An arginine in a loop at the end of a β-strand is the most distinctive residue of this site on lysyl-tRNA synthetase from the Microgenomates group. The binder is an antibody Fv. All structures and binding effects described here are computational predictions, with no experimental measurement behind them.

Target sequence: MASRLEEILKEREKKIETLKLMGIDLYPARSEKEAENREVVENFGKYEGKEMTLAGRIMAWREHGKLIFGQIQDQSGRIQLFIRADEMGSTDKEKQTIGFKDLELLDIGDFIQATGLVVKTRTGEVSLQVKEIKIPTRMKPSASGIWIS

Starting Fv: VH: QVQLQQSGPGLVKPSQTLSLTCGISGDSISSSDYAWNWLRQSPSRGLEWLGRTQYRSSWRNDYAVSMKSRITINPDTSRNQFSLQLNSVTPEDTAVYYCAREGIGSDSGPVFAFGVWGRGTLVTVSS VL: QSVLTQPPSASGTPGQRVTISCSGSSSINSNYYVNWYQQVPGKPPKLLIYYNDDRPSGVSDRFSGSKSGTSASLAISGLQSEDEADYYCEAFNFFSPYDVFGGGTKLTVL

Predicted structure:
């Protein structure tokens, strides 16, 4: 058990170092999310076809070649991420976006922000068809002193 | 290892109801990773998708447009099986009928494809 | 209802590369994806290619798929006698529950 945990932590550390070397900021501050995940899922008709930015922790991540099914969870609930290789770009240090090939550097429990179209897949699953994935950037405190650490 | 075992009569009279059952071993019919499909194959029409049943929070059925007035697919969780009923059959419904597992979820392997098939059941519609 | 068109037959000699086409109507777009199945006589279909060009575990890399516009192709390289079978394309859309099959292509190995 201890050696299994040590292996998991070491693997995570390698991925973190790789992201740092690519210039990705790993210290989340505040996401640009526009709605709670549950609100979008339960009110699909209101959000259908809209481009939305949602956020949460990765709860599931399954790769099928050029297709990834993920789930992110916020305090309200989960939403599926539907990720197609042909809908995403390369990793971009200036935009702080993570490209399709580099999504393997993310792990279960990571906090991410996803931007894409609200859709329903052929199974009837309300999902975000992802165009961009970011680790949220840190915001500077305002004059009021409010920030997230 | 997942296996699909088909059963049902191979001869049905015109105007009656065709009834088939597909038993599932090695998986649960209520798994959110899979959808359960019926298809058929005949020399005149080739391979046709008929419909599916799946469980994701609740049961959902989808049927081919050409079939939806006559077809019912029912899951049976207690027996881990699903059935096909096709009403008012004619000789044009003579075919080999297949059940098949479709991957739809995060642990399924190939998604949106029929990766596991039953052996098929020839159903002849004749008086 | 949309129909996928395949040539009814194809042939090749051992070691050759053979392609089988699958074309749809002009209404097929970037949200349509193609799967391929092999059917040996007397047996159910077997999945060869899914999502245009992905191979399931256990399928030889001699089989490859591609899609361009409304047309898809299955290629078989290094043709072998056991490749003699019927081949079916299937199209699906990520946002529709419906599936459509091609009429099938009988491949003969000469």
């Amino acid at each position: 058990m201890a050696s299994r945990l040590e292996e998991i932590l070491k693997e995570r550390e390698k991925k973190i170092e790789t992201l740092k070397l690519m210039g990705i900021d790993l210290y989340p501050a505040r996401s640009e999310k526009e709605a709670e995940n549950r609100e979008v899922v339960e009110n699909f008709g209101k959000y259908e076809g809209k481009e939305m930015t949602l956020a949460g922790r990765i709860m599931a991540w399954r790769e099928h070649g050029k297709l990834i099914f993920g789930q992110i969870q916020d305090q309200s609930g989960r939403i599926q991420l539907f990720i197609r290789a042909d809908e995403m770009g390369s990793t971009d240090k200036e935009k702080q976006t993570i490209g399709f090939k580099d999504l393997e550097l993310l792990d279960i429990g990571d906090f991410i922000q996803a931007t894409g179209l609200v859709v329903k897949t052929r199974t009837g699953e309300v999902s975000l068809q992802v165009k961009e994935i970011k680790i949220p950037t840190r915001m500077k405190p305002s004059a009021s002193g409010i920030w997230i650490s | 290892q997942v296996q699909l075992q088909q059963s049902g009569p191979g001869l049905v009279k015109p105007s009656q109801t065709l009834s088939l059952t597909c038993g599932i071993s090695g998986d649960s019919i209520s798994s959110s990773d899979y959808a359960w499909n019926w298809l058929r194959q005949s020399p005149s029409r080739g391979l046709e998708w008929l419909g599916r049943t799946q469980y994701r929070s609740s049961w959902r059925n989808d049927y081919a447009v050409s079939m939806k007035s006559r077809i019912t697919i029912n899951p049976d969780t207690s027996r881990n099986q699903f059935s096909l009923q096709l009403n008012s059959v004619t000789p044009e419904d003579t075919a080999v009928y297949y059940c098949a597992r479709e991957g739809i979820g995060s642990d399924s392997g190939p998604v949106f494809a029929f990766g596991v098939w039953g052996r098929g059941t020839l159903v002849t519609v004749s008086s | 209802q949309s129909v996928l068109t395949q040539p009814p037959s194809a042939s090749g000699t051992p070691g050759q590369r053979v392609t089988i086409s699958c074309s749809g109507s002009s209404s097929i777009n970037s949200n349509y994806y193609v799967n391929w199945y092999q059917q040996v006589p007397g047996k159910p279909p077997k999945l060869l290619i899914y999502y245009n060009d992905d191979r399931p575990s256990g399928v030889s890399d001699r089989f490859s798929g591609s899609k361009s516009g409304t047309s898809a192709s299955l290629a078989i390289s290094g043709l072998q006698s056991e490749d003699e079978a019927d081949y079916y394309c299937e199209a699906f859309n990520f946002f529709s529950p419906y599936d459509v099959f091609g009429g099938g292509t009988k491949l003969t190995v000469l």

Numbering is sequential along each chain. Binder residues are marked HC (heavy chain) or LC (light chain); unmarked residues are the target's. Initially, the loop arginine, Arg122, forms salt bridges with HC Glu102 and LC Asp99 and lies near the like-charged HC Arg52. Binder aromatics cover Leu67, Phe69, Phe82 and Val119 on the adjoining strands. Each step is compared with the baseline, the best design so far.

Step 1, HC E102W + HC V111E + LC F95E + LC S96E, is predicted to weaken binding greatly. The variant cannot be placed reliably on the target. Losing the HC Glu102 salt bridge to Arg122 and putting a charge where LC Phe95 covers Phe82 and Val119 are both plausible causes.

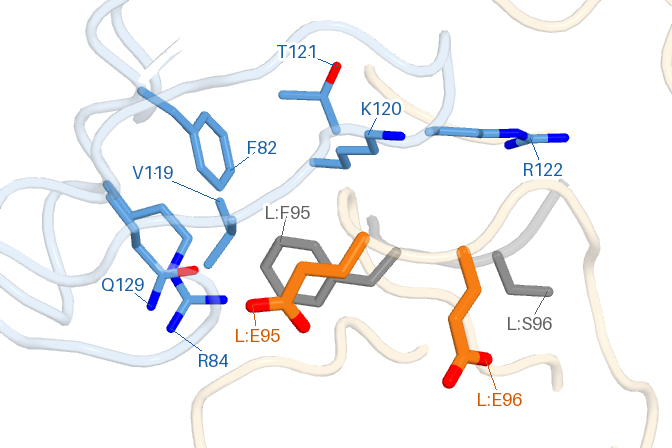
LC F95E + LC S96E near Phe82, Val119 and Arg122, with old side chains gray, new ones orange and target residues blue. In every panel, a dashed line is a polar contact in that particular model; the discussion ignores those that don't recur across predictions.

Step 2, HC I104Q + HC V111Q in CDR-H3, is a poorer predicted binder. HC Ile104 has no stable target contact and HC Val111 only grazes His64. With the variant's placement uncertain, the contacts leave the decline unexplained.

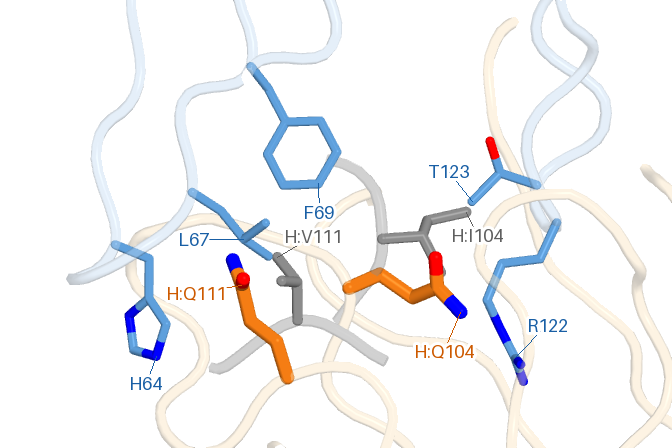
HC I104Q + HC V111Q with His64, Phe69, Arg122 and Thr123.

Step 3, LC Y98D in CDR-L3, comes out behind in the prediction. The tyrosine only brushes Arg122, and the aspartate variant has no dependable binding geometry. Adding an acid near this arginine is apparently not sufficient in itself.

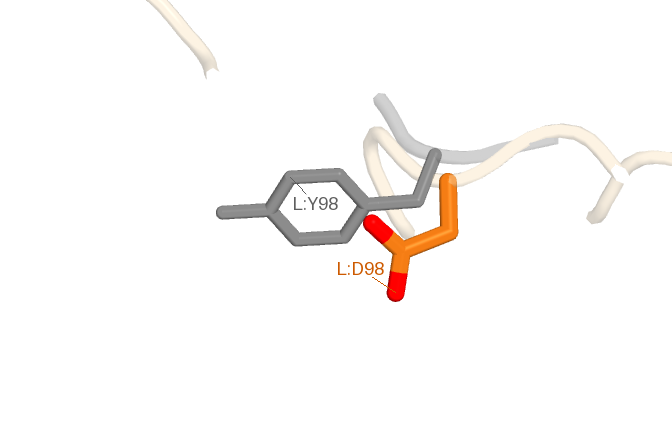
LC Y98D, with no target residue close enough to draw.

Step 4, HC G105D in CDR-H3, is predicted to strengthen binding and becomes the baseline. Neither residue holds a steady target contact, and HC Asp107 loses its backbone hydrogen bond to Arg62, so the contacts do not explain the gain. Replacing glycine may restrict the loop's flexibility.

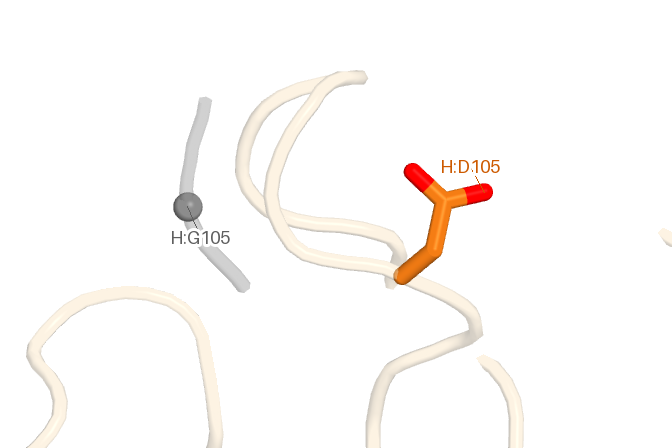
HC G105D, with the old binder laid onto the new pose and no target residue within drawing range.

Step 5, LC Y51K in CDR-L2, is predicted to be severely damaging. The tyrosine rests against His64 and Leu67, whereas the lysine variant finds no reliable position. A flexible, charged chain is probably a poor substitute for a broad ring on this partly nonpolar surface.

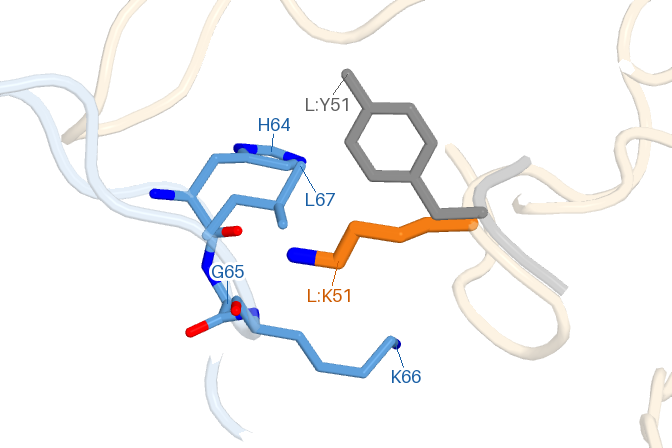
LC Y51K, laid onto the earlier design's pose, beside His64, Lys66 and Leu67.

Step 6, HC R52E + HC D107Y, is far inferior by the score. Reversing the charge in CDR-H2 removes an apparent repulsion with Arg122, but HC Glu52 makes no lasting contact and the HC Glu102 salt bridge disappears, despite new light-chain contacts. HC Tyr107, like the aspartate, hardly reaches Arg62. HC Arg52 may help organize the acids around Arg122, although its mutation is not tested alone.

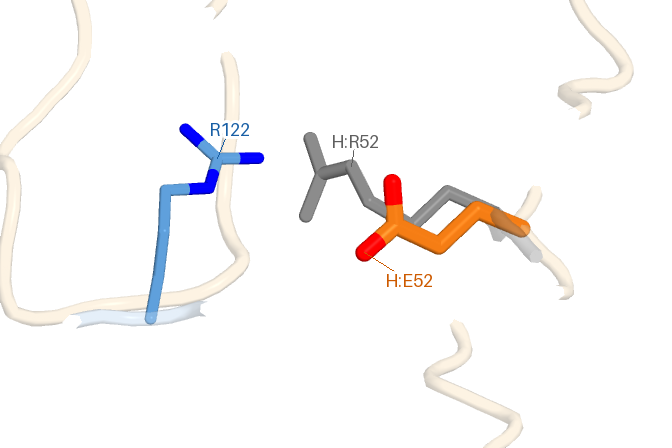
HC R52E beside Arg122.

Step 7, HC S106E in CDR-H3, is predicted to be tolerated, with essentially no change, and the baseline stays. The serine's backbone hydrogen bond to Arg62 is lost and the glutamate gains no steady partner, suggesting that this bond contributes little.

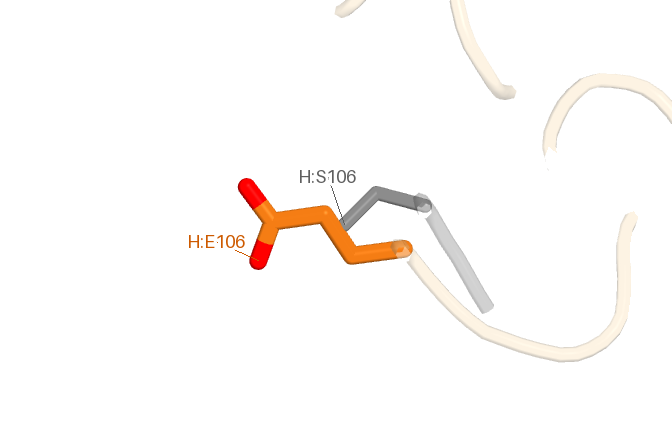
HC S106E, with the old binder laid onto the new pose and no target residue near enough to show.

Step 8, HC S106N + LC D53L + LC N93S + LC Y98H, is predicted to weaken binding. HC Asn106 loses the Arg62 bond, and LC Leu53 cannot keep the aspartate's salt bridge to Lys66. The two CDR-L3 positions have at most marginal contact with Arg122. The lost salt bridge may matter, but the effects cannot be separated.

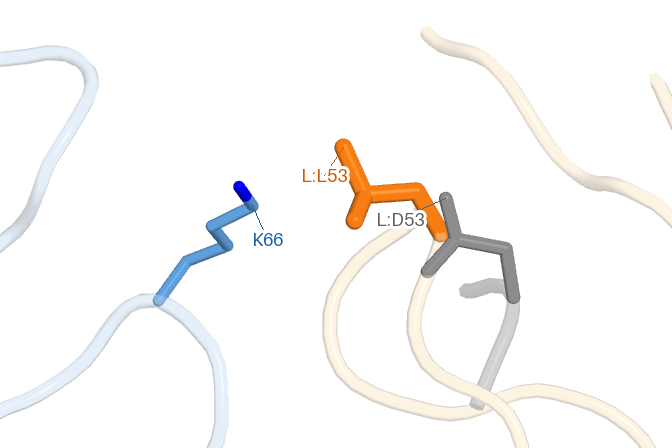
LC D53L beside Lys66.

Step 9, HC R56K in CDR-H2, comes out level in the prediction and is not retained. Lysine preserves the salt bridge to Glu125, so either positive side chain seems to serve.

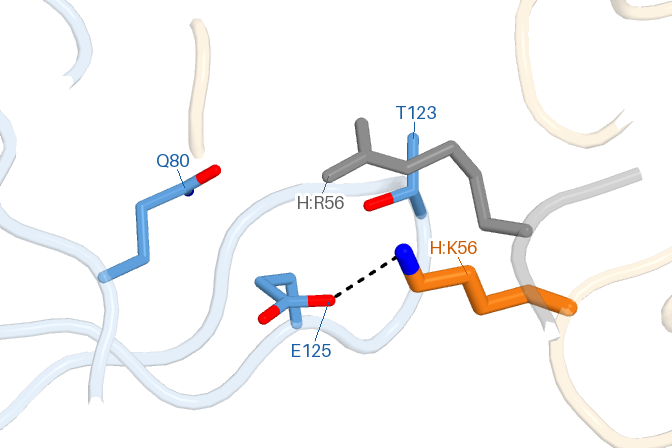
HC R56K with Gln80, Thr123 and Glu125.

Step 10, HC R52F + HC S106Y + HC S108F + LC Y33E, is a much poorer predicted binder. No trustworthy complex emerges. Phenylalanine cannot supply the hydroxyl of HC Ser108, which hydrogen-bonds to His64, and glutamate replaces the LC Tyr33 ring lying on Leu67. The added bulk in CDR-H3 could also crowd the interface.

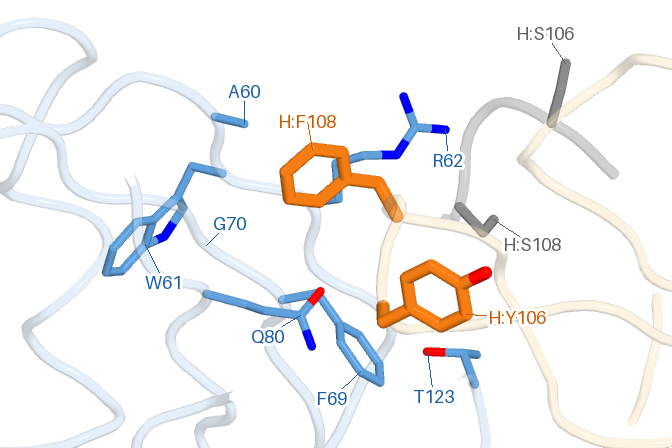
HC S106Y + HC S108F, laid onto the earlier design's pose, near Trp61, Arg62, Phe69 and Gln80.

Step 11, LC F95W in CDR-L3, is inferior by the score. Tryptophan still covers Phe82 and Val119, but trades Gln129 for Lys120 and Thr121. The larger ring reaches further along the strand, yet presumably fits less well.

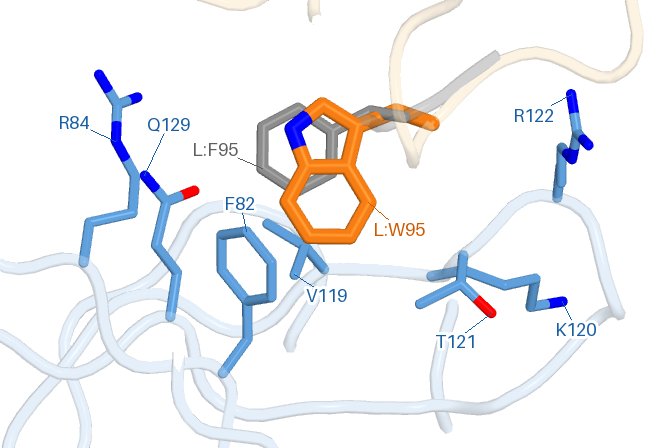
LC F95W among Phe82, Val119, Lys120, Thr121 and Gln129.

Step 12, LC D54M + LC F94V, is predicted to be advantageous and is carried forward. In CDR-L2, methionine gives up a salt bridge to Lys66 and lies against His64 and Gly65; the LC Asp53 bridge to Lys66 also goes. In CDR-L3, valine releases Leu67 and Arg84 but keeps Phe82 and the backbone-to-backbone hydrogen bond with Arg122. LC Tyr51 now reaches Phe69, while HC Gln54 and HC Asp107 gain hydrogen bonds to Thr123 and Arg62. A better overall fit may outweigh the lost charge pairs, though neither mutation can be credited alone.

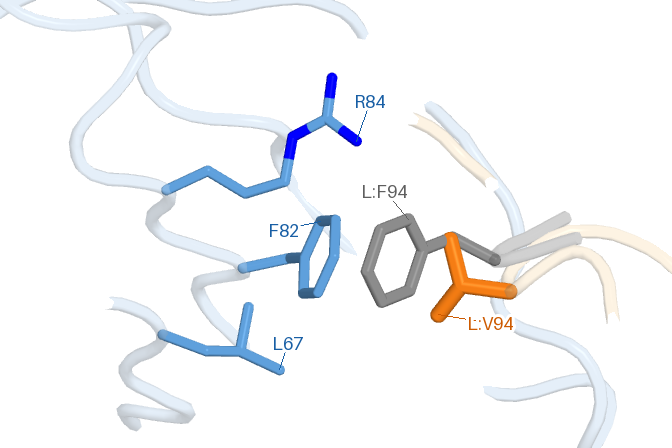
LC F94V with Leu67, Phe82 and Arg84.

Step 13, HC R60E + HC I104T + HC D107G + HC F112D, comes out ahead in the prediction and becomes the baseline. HC Asp112 replaces a ring touching Phe69, Arg122 and Thr123 with another salt bridge to Arg122. HC Thr104 picks up Thr123 as HC Glu60 lets go of it, and HC Gly107 only skims Arg62. HC Ser108 and HC Pro110 lose contacts, but HC Asp105 now lies against Phe69 and hydrogen-bonds to Gln80. CDR-H3 appears to resettle, so the gain belongs to the set as a whole.

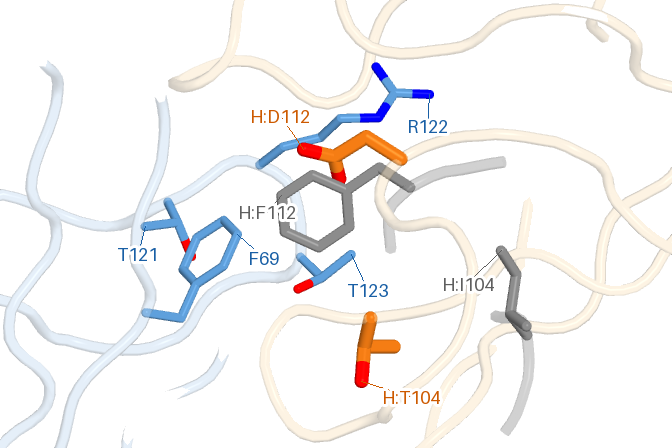
HC I104T + HC F112D with Phe69, Thr121, Arg122 and Thr123.

Step 14, LC Y51H + LC S96Q, falls far behind in the prediction. Histidine keeps His64 and Leu67 and adds a hydrogen bond to the His64 backbone, but no longer reaches Phe69. LC Gln96 retains the backbone bond to Arg122, while HC Gln54 and HC Thr104 lose Thr123. The smaller ring may contribute by covering less of the sheet.

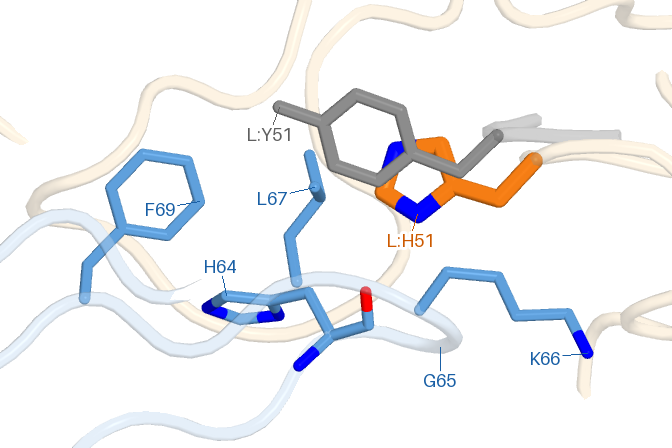
LC Y51H with His64, Gly65, Leu67 and Phe69.

Step 15, HC D105I, is predicted to weaken binding sharply. Isoleucine keeps the backbone bond to Arg62 and still touches Phe69 and Gln80, but cannot reproduce the aspartate's hydrogen bonds to Gln80 and Thr121. The backbones of LC Ser96 and LC Pro97 also lose their bonds to Arg122. This single mutation suggests that the position now needs a hydrogen-bond acceptor, which nonpolar bulk cannot replace.

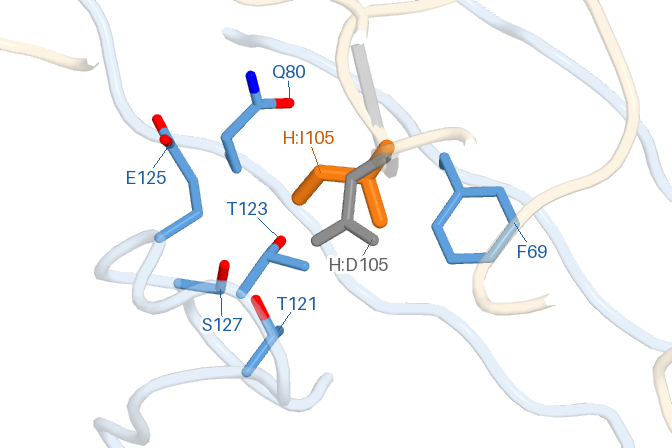
HC D105I among Phe69, Gln80, Thr121 and Glu125.

Step 16, HC S106M + HC F114Y + LC Y51F + LC F95T, is predicted to be strongly damaging. Both heavy-chain positions remain peripheral. LC Phe51 keeps Leu67 but exchanges His64 and Phe69 for Phe82, and LC Thr95 retains only Val119. Neighbouring light-chain residues also lose Leu67, His64 and Gly65. New salt bridges to Lys66 and Arg122 apparently fail to offset this disrupted packing.

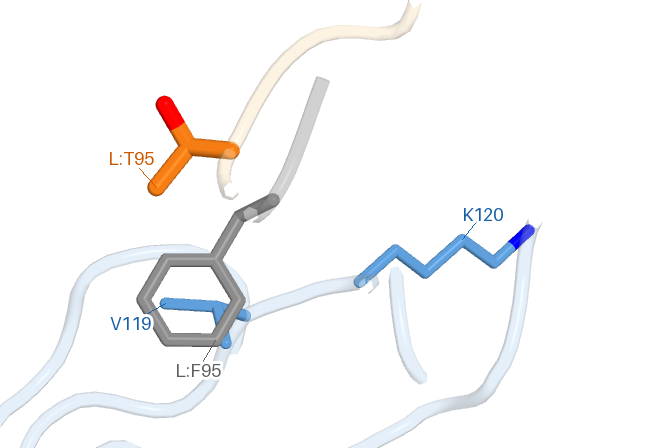
LC F95T, with the old binder laid onto the new pose, beside Val119 and Lys120.

The best design is that of step 13, which has a confidently modelled interface and is a far better predicted binder than the start. It carries HC R60E + HC I104T + HC G105D + HC D107G + HC F112D + LC D54M + LC F94V.

Final Fv: VH: QVQLQQSGPGLVKPSQTLSLTCGISGDSISSSDYAWNWLRQSPSRGLEWLGRTQYRSSWENDYAVSMKSRITINPDTSRNQFSLQLNSVTPEDTAVYYCAREGTDSGSGPVDAFGVWGRGTLVTVSS VL: QSVLTQPPSASGTPGQRVTISCSGSSSINSNYYVNWYQQVPGKPPKLLIYYNDMRPSGVSDRFSGSKSGTSASLAISGLQSEDEADYYCEAFNVFSPYDVFGGGTKLTVL

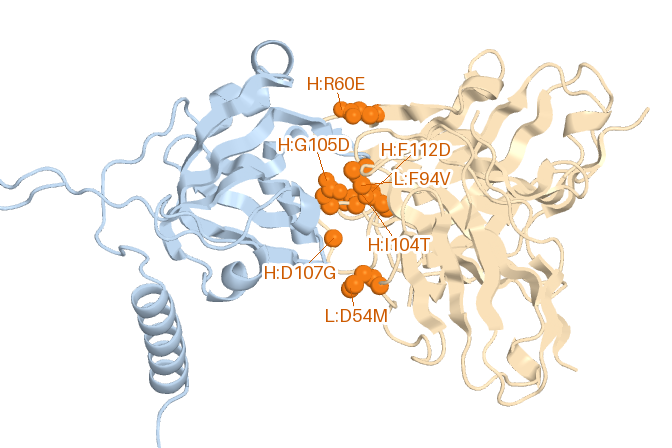
The final complex, with the target pale blue, the binder pale orange and side chains that differ from the start as orange spheres.

The predictions favor enclosing Arg122 with well-placed acids (HC Glu102, HC Asp112 and LC Asp99) and backbone hydrogen bonds from CDR-L3, with HC Arg52 left in place. They favor a small acceptor, HC Asp105, facing Gln80 and Thr121. On the strands, they favor LC Tyr51 across His64, Leu67 and Phe69, and LC Phe95 on Phe82 and Val119. LC Met54 and LC Val94 work as a pair of nonpolar replacements, and the salt bridges to Lys66 appear dispensable in that setting. The predictions argue against lysine at LC 51, a larger ring at LC 95, a hydrophobic residue at HC 105, and adding acids merely because an arginine is nearby.